An asparagine in a helix near the start of the target chain is our landmark: the starting antibody surrounds it with hydrogen bonds from its light chain. The target is a Photobacterium protein called Regulator, or possibly one domain of it.

Here is the target: MSKKLTNNYIFRKFTCGLSKIETANLCFKSVRTVTRWDYGQDIPPECRRLMKMYSGRELGALNENWEGWRINKEELIVPGGWSLTPDRIITGNALLELNNESDRLGKMEIMKAARLLNSMNTNKSQ

And here is the starting binder, an antibody Fv: VH: EVQLVQSGAEVKKPGESLRISCKGSGYTFTDYFISWVRQMPGKGLEWMGRIIPAESLINYSPSFQGHVTLSADKSISTAYLQWSSLKASDTAIYYCARAPIYGTLVFTSWGQGTLVTVSS VL: DIQMTQSPSSLSASVGDRVTITCRASQSIDDDLNWYQQKPGKAPKLLIYAATNLRSGVPSRFSGRLSGTDFTLTISSLQPEDFATYYCQQTYGDPWTFGQGTKVEIK

Folding the sequences together gives this model.
């Protein structure tokens, strides 16, 4: 029987967004134990619950308008890897609340540029 | 608009090889798994395996291990299901389906299906 | 392998009826259970993910519940477009598995 990375690896790394070290710390286990999980050893139910509670950050499954959006610990991640801090989101919203005619036209151009820049970042490999 | 477009229906004889394709568009291909699902005539759905193109990671259902090969070409956003030697029991509809790598593992989009008929 | 035992295998119902379909897992799978609808000649369509979450665009008459290893799909008032085959699917462990399907037919 060849050793292959299993659904547990996908669950840890991608579903939960956890490194082996982070998982070990979260679950009070060794990194070697987490490695064994990745290769098919059953994850204890309490550990799996802890990991899943940490992972409640994927948005697209709740609403298709959010498909491809994620939250990590610090930032909201748009599709393709562009990220926003809470301060940048609040600042951007505040700029949109500025409402005079010259600001409105400038906002339209800024929004066009932001969409283009986001599309360029989506196309770049990280 | 997200689309998974599969290659057309195939009529083959036992022992022949075949590769069918699933081309994704309207999304970032490497943010998703591609799985293949078999539906035999009048039967339910069977998961065959998955490929994670970003990781080149492939896992097969034990029922299909050694009988089929999964692959993907990231440059053209296409996944493939391949047989080296078809059997009559391979007659079925084959769906590709994508699941997000990040978040809940669920098939959010499906291809239209490819009918494969294997008869002498 | 995690077996998903779906019942009933078929049912007959009238427009307006309340329909309940059950799927039982052979072991604990948390809420890693999805429901799909498939009409003849068409690909499956996602209805409910993570046992209870309704996919955007799916009518509110569909709902999902879980209790332990028992999962239910309920259609509160069956509509003509709901006559189809329904499948549950677990993604808790390899291999991923589907229930056998429940065909909902017009009475």

Every structure and outcome you will meet is computed, not measured. Numbering is sequential along each chain, and I call the binder's residues heavy or light.

That asparagine is target Asn7. Nearby, the heavy chain covers target Leu5, Tyr9, Ile10 and Phe14, while light aspartates pair with target Arg48 and Lys52. We compare each variant with the baseline, the best design so far.

## Heavy 52 and 57

We begin with tyrosine in place of heavy Ile52 and methionine in place of heavy Leu57. The predicted outcome is a more stable complex.

Where isoleucine lies against target Ile10, the broader tyrosine meets target Leu5 and Phe14. Methionine keeps leucine's contacts with target Leu5 and Tyr9 and adds Lys3. Heavy Phe33 also picks up target Leu5 and Phe14, and heavy Arg50 hydrogen-bonds to the Leu5 backbone. These gains seem to outweigh heavy Glu55 losing its hold on target Tyr9, Lys13 and Phe14. We carry both substitutions forward, unable to divide the credit.

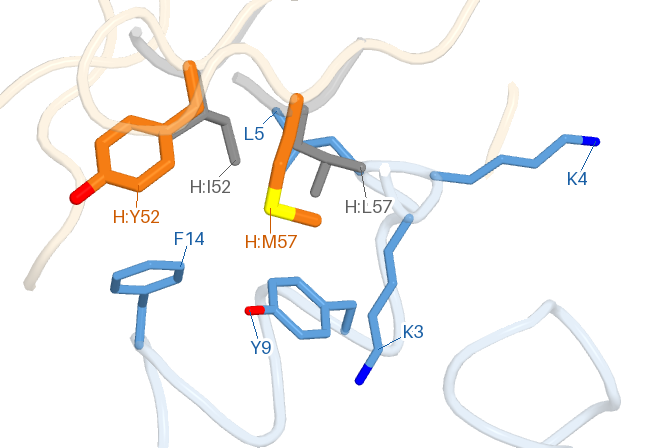
Heavy Tyr52 and Met57 (orange), with the old side chains overlaid (gray), beside target Lys3, Lys4, Leu5, Tyr9 and Phe14 (blue). Here and below, any dashes link polar atoms that lie close in one sampled model; only those that persist from model to model count as bonds in the text.

## Heavy 101

Tryptophan in place of heavy Ile101 is predicted to be very detrimental to binding. The isoleucine rests on target Phe14; with tryptophan, no reliable pose emerges. Perhaps the double ring is too bulky for this spot. We keep the baseline.

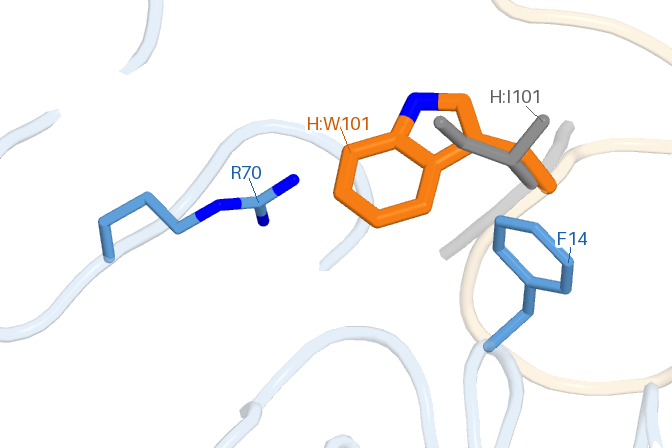
Tryptophan in place of heavy Ile101, with target Phe14 and Arg70.

## Heavy 108

With histidine in place of heavy Thr108, the binder is expected to show a large loss in affinity. The threonine has no lasting contact with the target, yet the variant cannot be placed with confidence. The contacts don't explain this, and the baseline stays.

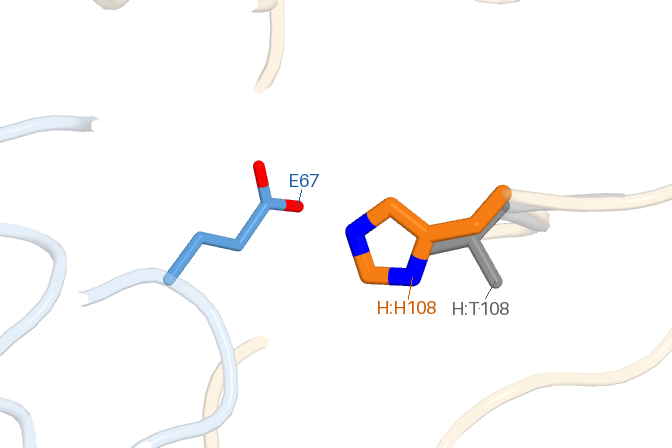
Histidine in place of heavy Thr108, overlaid on the baseline pose, with target Glu67.

## Heavy 52 and 57 again

Now take aspartate in place of heavy Tyr52 and leucine in place of heavy Met57. The computed outcome is a much less stable complex.

In the baseline, both positions cover target Leu5, and the tyrosine also covers Phe14. The variant has no trustworthy pose. Since the starting design accommodates this leucine, I suspect the aspartate, a charge facing a greasy surface, though it is not tested alone. Neither is kept.

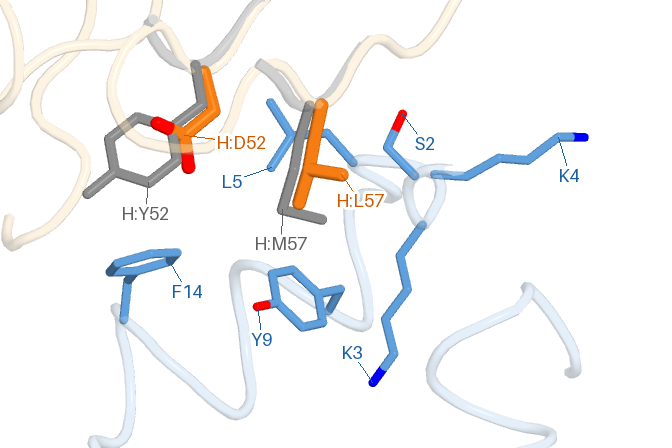
Heavy Asp52 and Leu57, overlaid on the baseline pose, with target Ser2, Lys3, Lys4, Leu5, Tyr9 and Phe14.

## Heavy 102, 105 and 108

Next come arginine in place of heavy Tyr102, and isoleucine in place of both heavy Leu105 and Thr108. Together they are predicted to harm binding severely.

The tyrosine normally leans on target Phe14 and the leucine on target Ile10; the new arrangement is too uncertain to read. Added charge or altered branching might disturb that packing. The baseline stands.

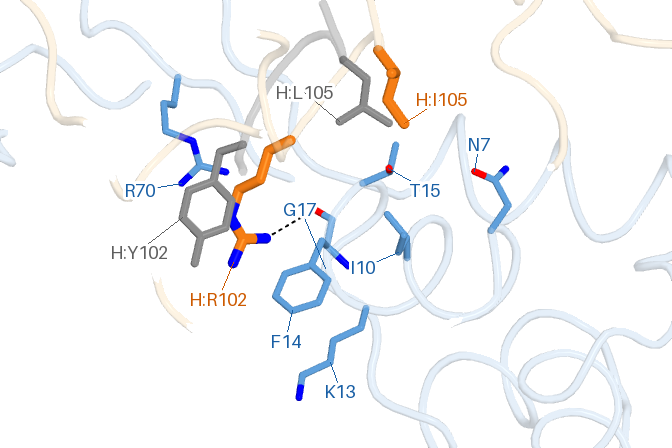
The substituted heavy Arg102 and Ile105, with target residues including Ile10, Lys13, Phe14 and Thr15.

## Heavy 33 and 52, light 93

With leucine in place of heavy Phe33, and arginine in place of both heavy Tyr52 and light Gly93, predicted affinity falls far below the baseline's.

Both rings cover target Leu5 and Phe14, the phenylalanine also reaches Ile10, and the glycine just grazes target Asn7. Losing aromatic surface or crowding the asparagine could matter, but we have no dependable pose to check. We leave these behind.

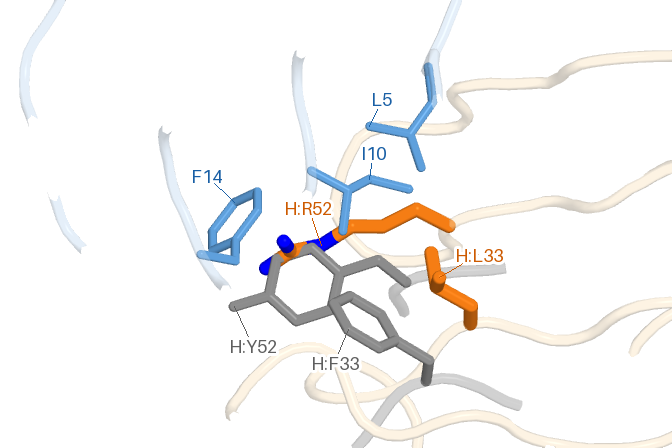
The substituted heavy Leu33 and Arg52, with target Leu5, Ile10 and Phe14.

## Heavy 58

Threonine in place of heavy Ile58 stabilizes the modelled complex. Either residue makes a backbone-to-backbone hydrogen bond with target Leu5, so that contact doesn't explain the gain. The pose does shift; perhaps the smaller, more polar side chain lets the loop settle differently. This becomes our baseline.

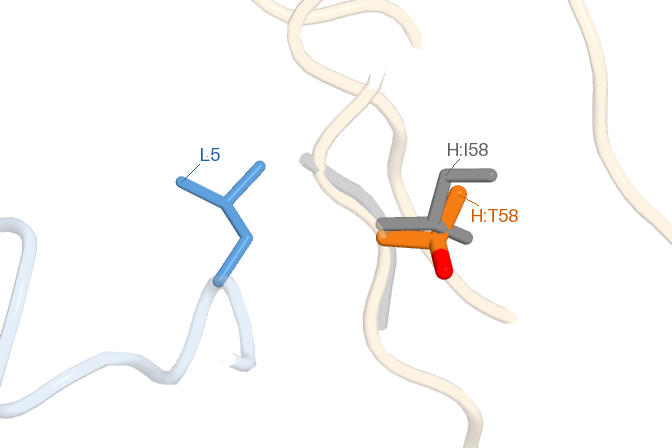
Threonine in place of heavy Ile58, with target Leu5.

## Heavy 102, light 31

Serine in place of heavy Tyr102, with leucine in place of light Asp31, is predicted to be roughly neutral for binding.

The tyrosine's packing against target Phe14 disappears, as does the aspartate's salt bridge to target Lys52, and neither newcomer makes a persistent contact. So those interactions look dispensable, unless something compensates. The baseline is unchanged.

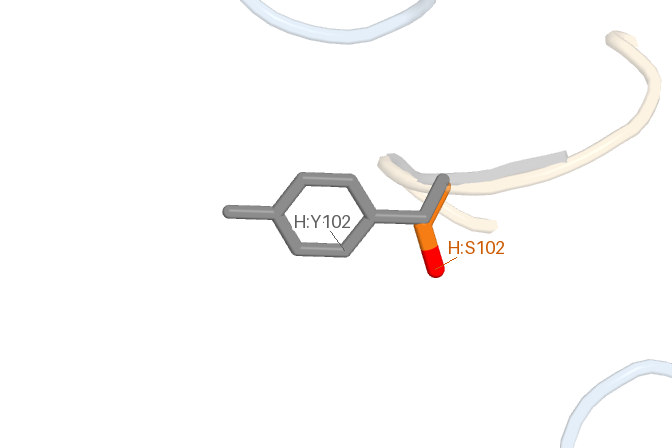
Serine in place of heavy Tyr102, with the old binder overlaid and no target residue near enough to draw.

## Heavy 52 and 105, light 31

Consider isoleucine in place of heavy Tyr52, valine in place of heavy Leu105, and glutamate in place of light Asp31. The binder is expected to lose a great deal of affinity.

Isoleucine still meets target Leu5 and Phe14, and glutamate keeps the bridge to target Lys52. But where leucine sits firmly on target Ile10, the shorter valine only brushes Ile10 and Thr15. The pose moves, heavy Phe33 loses target Phe14, and heavy Asn59 loses target Thr6. Looser packing is a plausible cause, and we keep none of these.

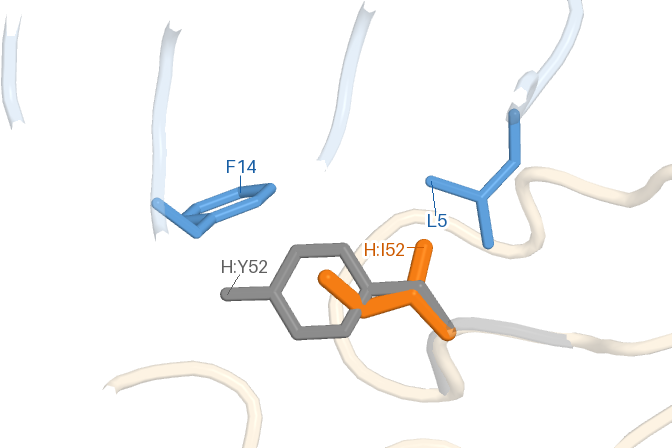
Isoleucine in place of heavy Tyr52, with the old binder overlaid, beside target Leu5 and Phe14.

## Heavy 102, light 94

Arginine in place of heavy Tyr102, with methionine in place of light Asp94, greatly destabilizes the predicted complex.

The tyrosine touches target Phe14, and the aspartate hydrogen-bonds to the backbone of target Asn7, a job methionine is poorly suited to. Without a credible new pose, either that bond or the added charge could be responsible. We stay with the baseline.

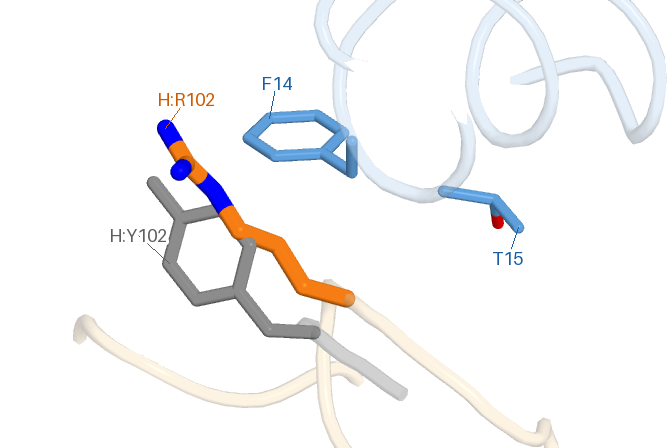
Arginine in place of heavy Tyr102, overlaid on the baseline pose, with target Phe14 and Thr15.

## Heavy 33, light 31 and 94

Here we have leucine in place of heavy Phe33, tyrosine in place of light Asp31, and leucine in place of light Asp94. The combination is computed to be highly detrimental to binding.

The original residues engage the target's hydrophobic patch, Lys52 and Asn7, respectively, and the variant's pose is unresolved. Heavy 33 and light 94 each recur in a steep loss, which suggests they matter, though neither is changed alone. The baseline holds.

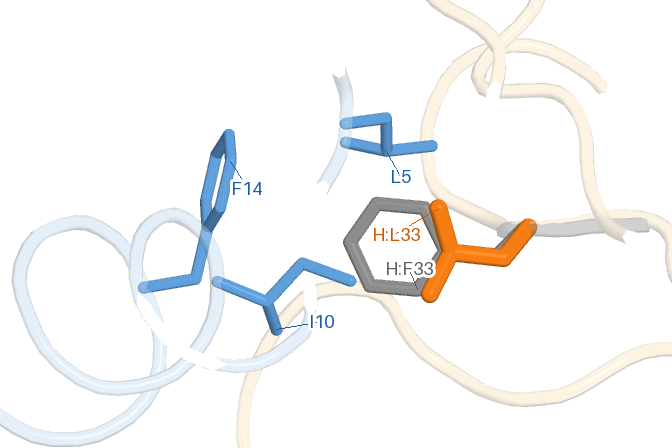
Leucine in place of heavy Phe33, overlaid on the baseline pose, with target Leu5, Ile10 and Phe14.

## Heavy 51, light 92 and 93

With phenylalanine in place of heavy Ile51, valine in place of light Tyr92, and lysine in place of light Gly93, expected affinity drops sharply.

The isoleucine only skims target Leu5, and the glycine target Asn7. The tyrosine lies against target Arg48 and hydrogen-bonds to Asn7 through its own backbone. The light loop may be distorted, but no convincing pose tells us. None is carried forward.

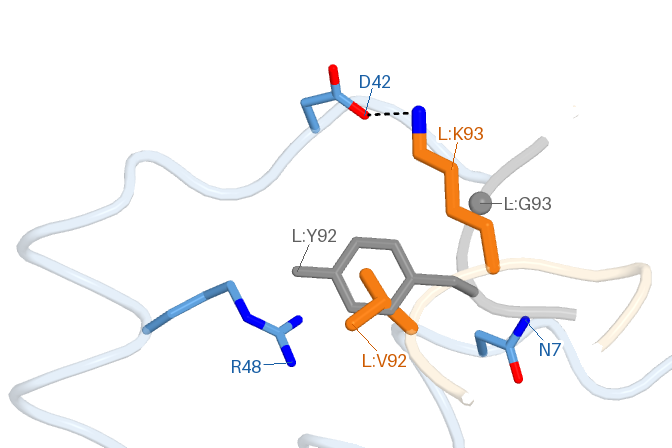
The substituted light Val92 and Lys93, with target Asn7, Asp42 and Arg48.

## Heavy 56, 101 and 108

Now take glycine in place of heavy Ser56, valine in place of heavy Ile101, and aspartate in place of heavy Thr108. The predicted outcome is a more stable complex.

Valine rests on target Phe14 just as isoleucine does, and the other positions make no consistent target contact before or after. The contacts leave the gain unexplained; loop shape may contribute. All three enter the baseline.

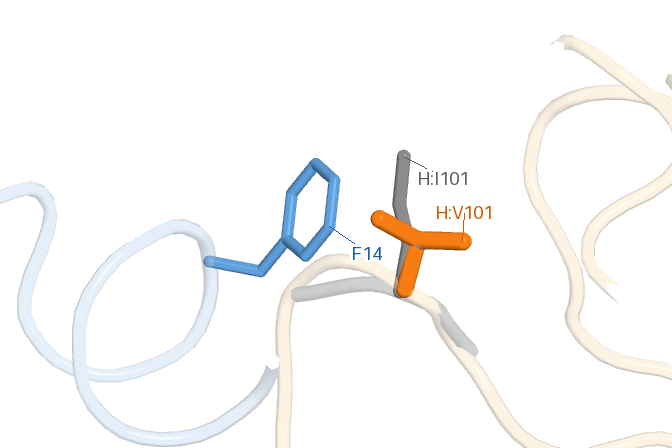
Valine in place of heavy Ile101, with the old binder overlaid, beside target Phe14.

## Light 32 and 92

Tyrosine in place of light Asp32, with glutamate in place of light Tyr92, is predicted to be strongly detrimental to binding.

In the baseline, the aspartate forms a salt bridge with target Arg48 while the tyrosine lies against it. Exchanging acid and ring leaves no reliable pose, suggesting that their placement matters. We keep the baseline.

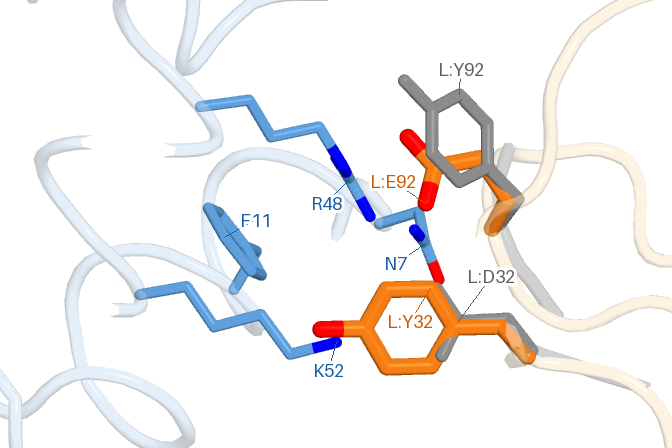
Light Tyr32 and Glu92, overlaid on the baseline pose, with target Asn7, Phe11, Arg48 and Lys52.

## What this target wants

The best design carries heavy Tyr52, Gly56, Met57, Thr58, Val101 and Asp108. Its predicted binding is far better than the starting design's, with moderate confidence in the interface.

Here is its sequence: VH: EVQLVQSGAEVKKPGESLRISCKGSGYTFTDYFISWVRQMPGKGLEWMGRIYPAEGMTNYSPSFQGHVTLSADKSISTAYLQWSSLKASDTAIYYCARAPVYGTLVFDSWGQGTLVTVSS VL: DIQMTQSPSSLSASVGDRVTITCRASQSIDDDLNWYQQKPGKAPKLLIYAATNLRSGVPSRFSGRLSGTDFTLTISSLQPEDFATYYCQQTYGDPWTFGQGTKVEIK

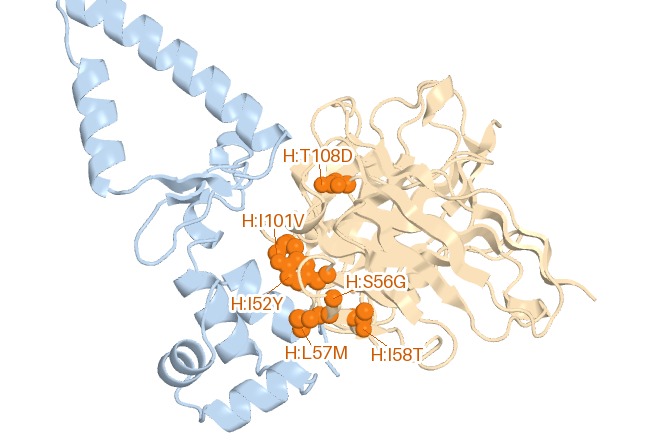
The final complex, with the target pale blue, the binder pale orange, and side chains that differ from the start as orange spheres.

The predictions favor a fitted hydrophobic cover over target Leu5, Tyr9, Ile10 and Phe14: aromatic rings at heavy 33 and 52, methionine at heavy 57, a modest aliphatic side chain at heavy 101, and leucine at heavy 105. Heavy Arg50 and Thr58 secure the target's backbone at Leu5.

On the light side, they favor keeping the hydrogen bonds to target Asn7, from light Asp94, Trp96 and the backbones of Thr91 and Tyr92, along with light Asp32 facing target Arg48. The contacts of heavy Tyr102 and light Asp31 appear more negotiable.

They argue against tryptophan at heavy 101 and histidine at heavy 108. More tentatively, because those substitutions come in combinations, they discourage putting charges against the hydrophobic patch or disturbing the light loop around target Asn7.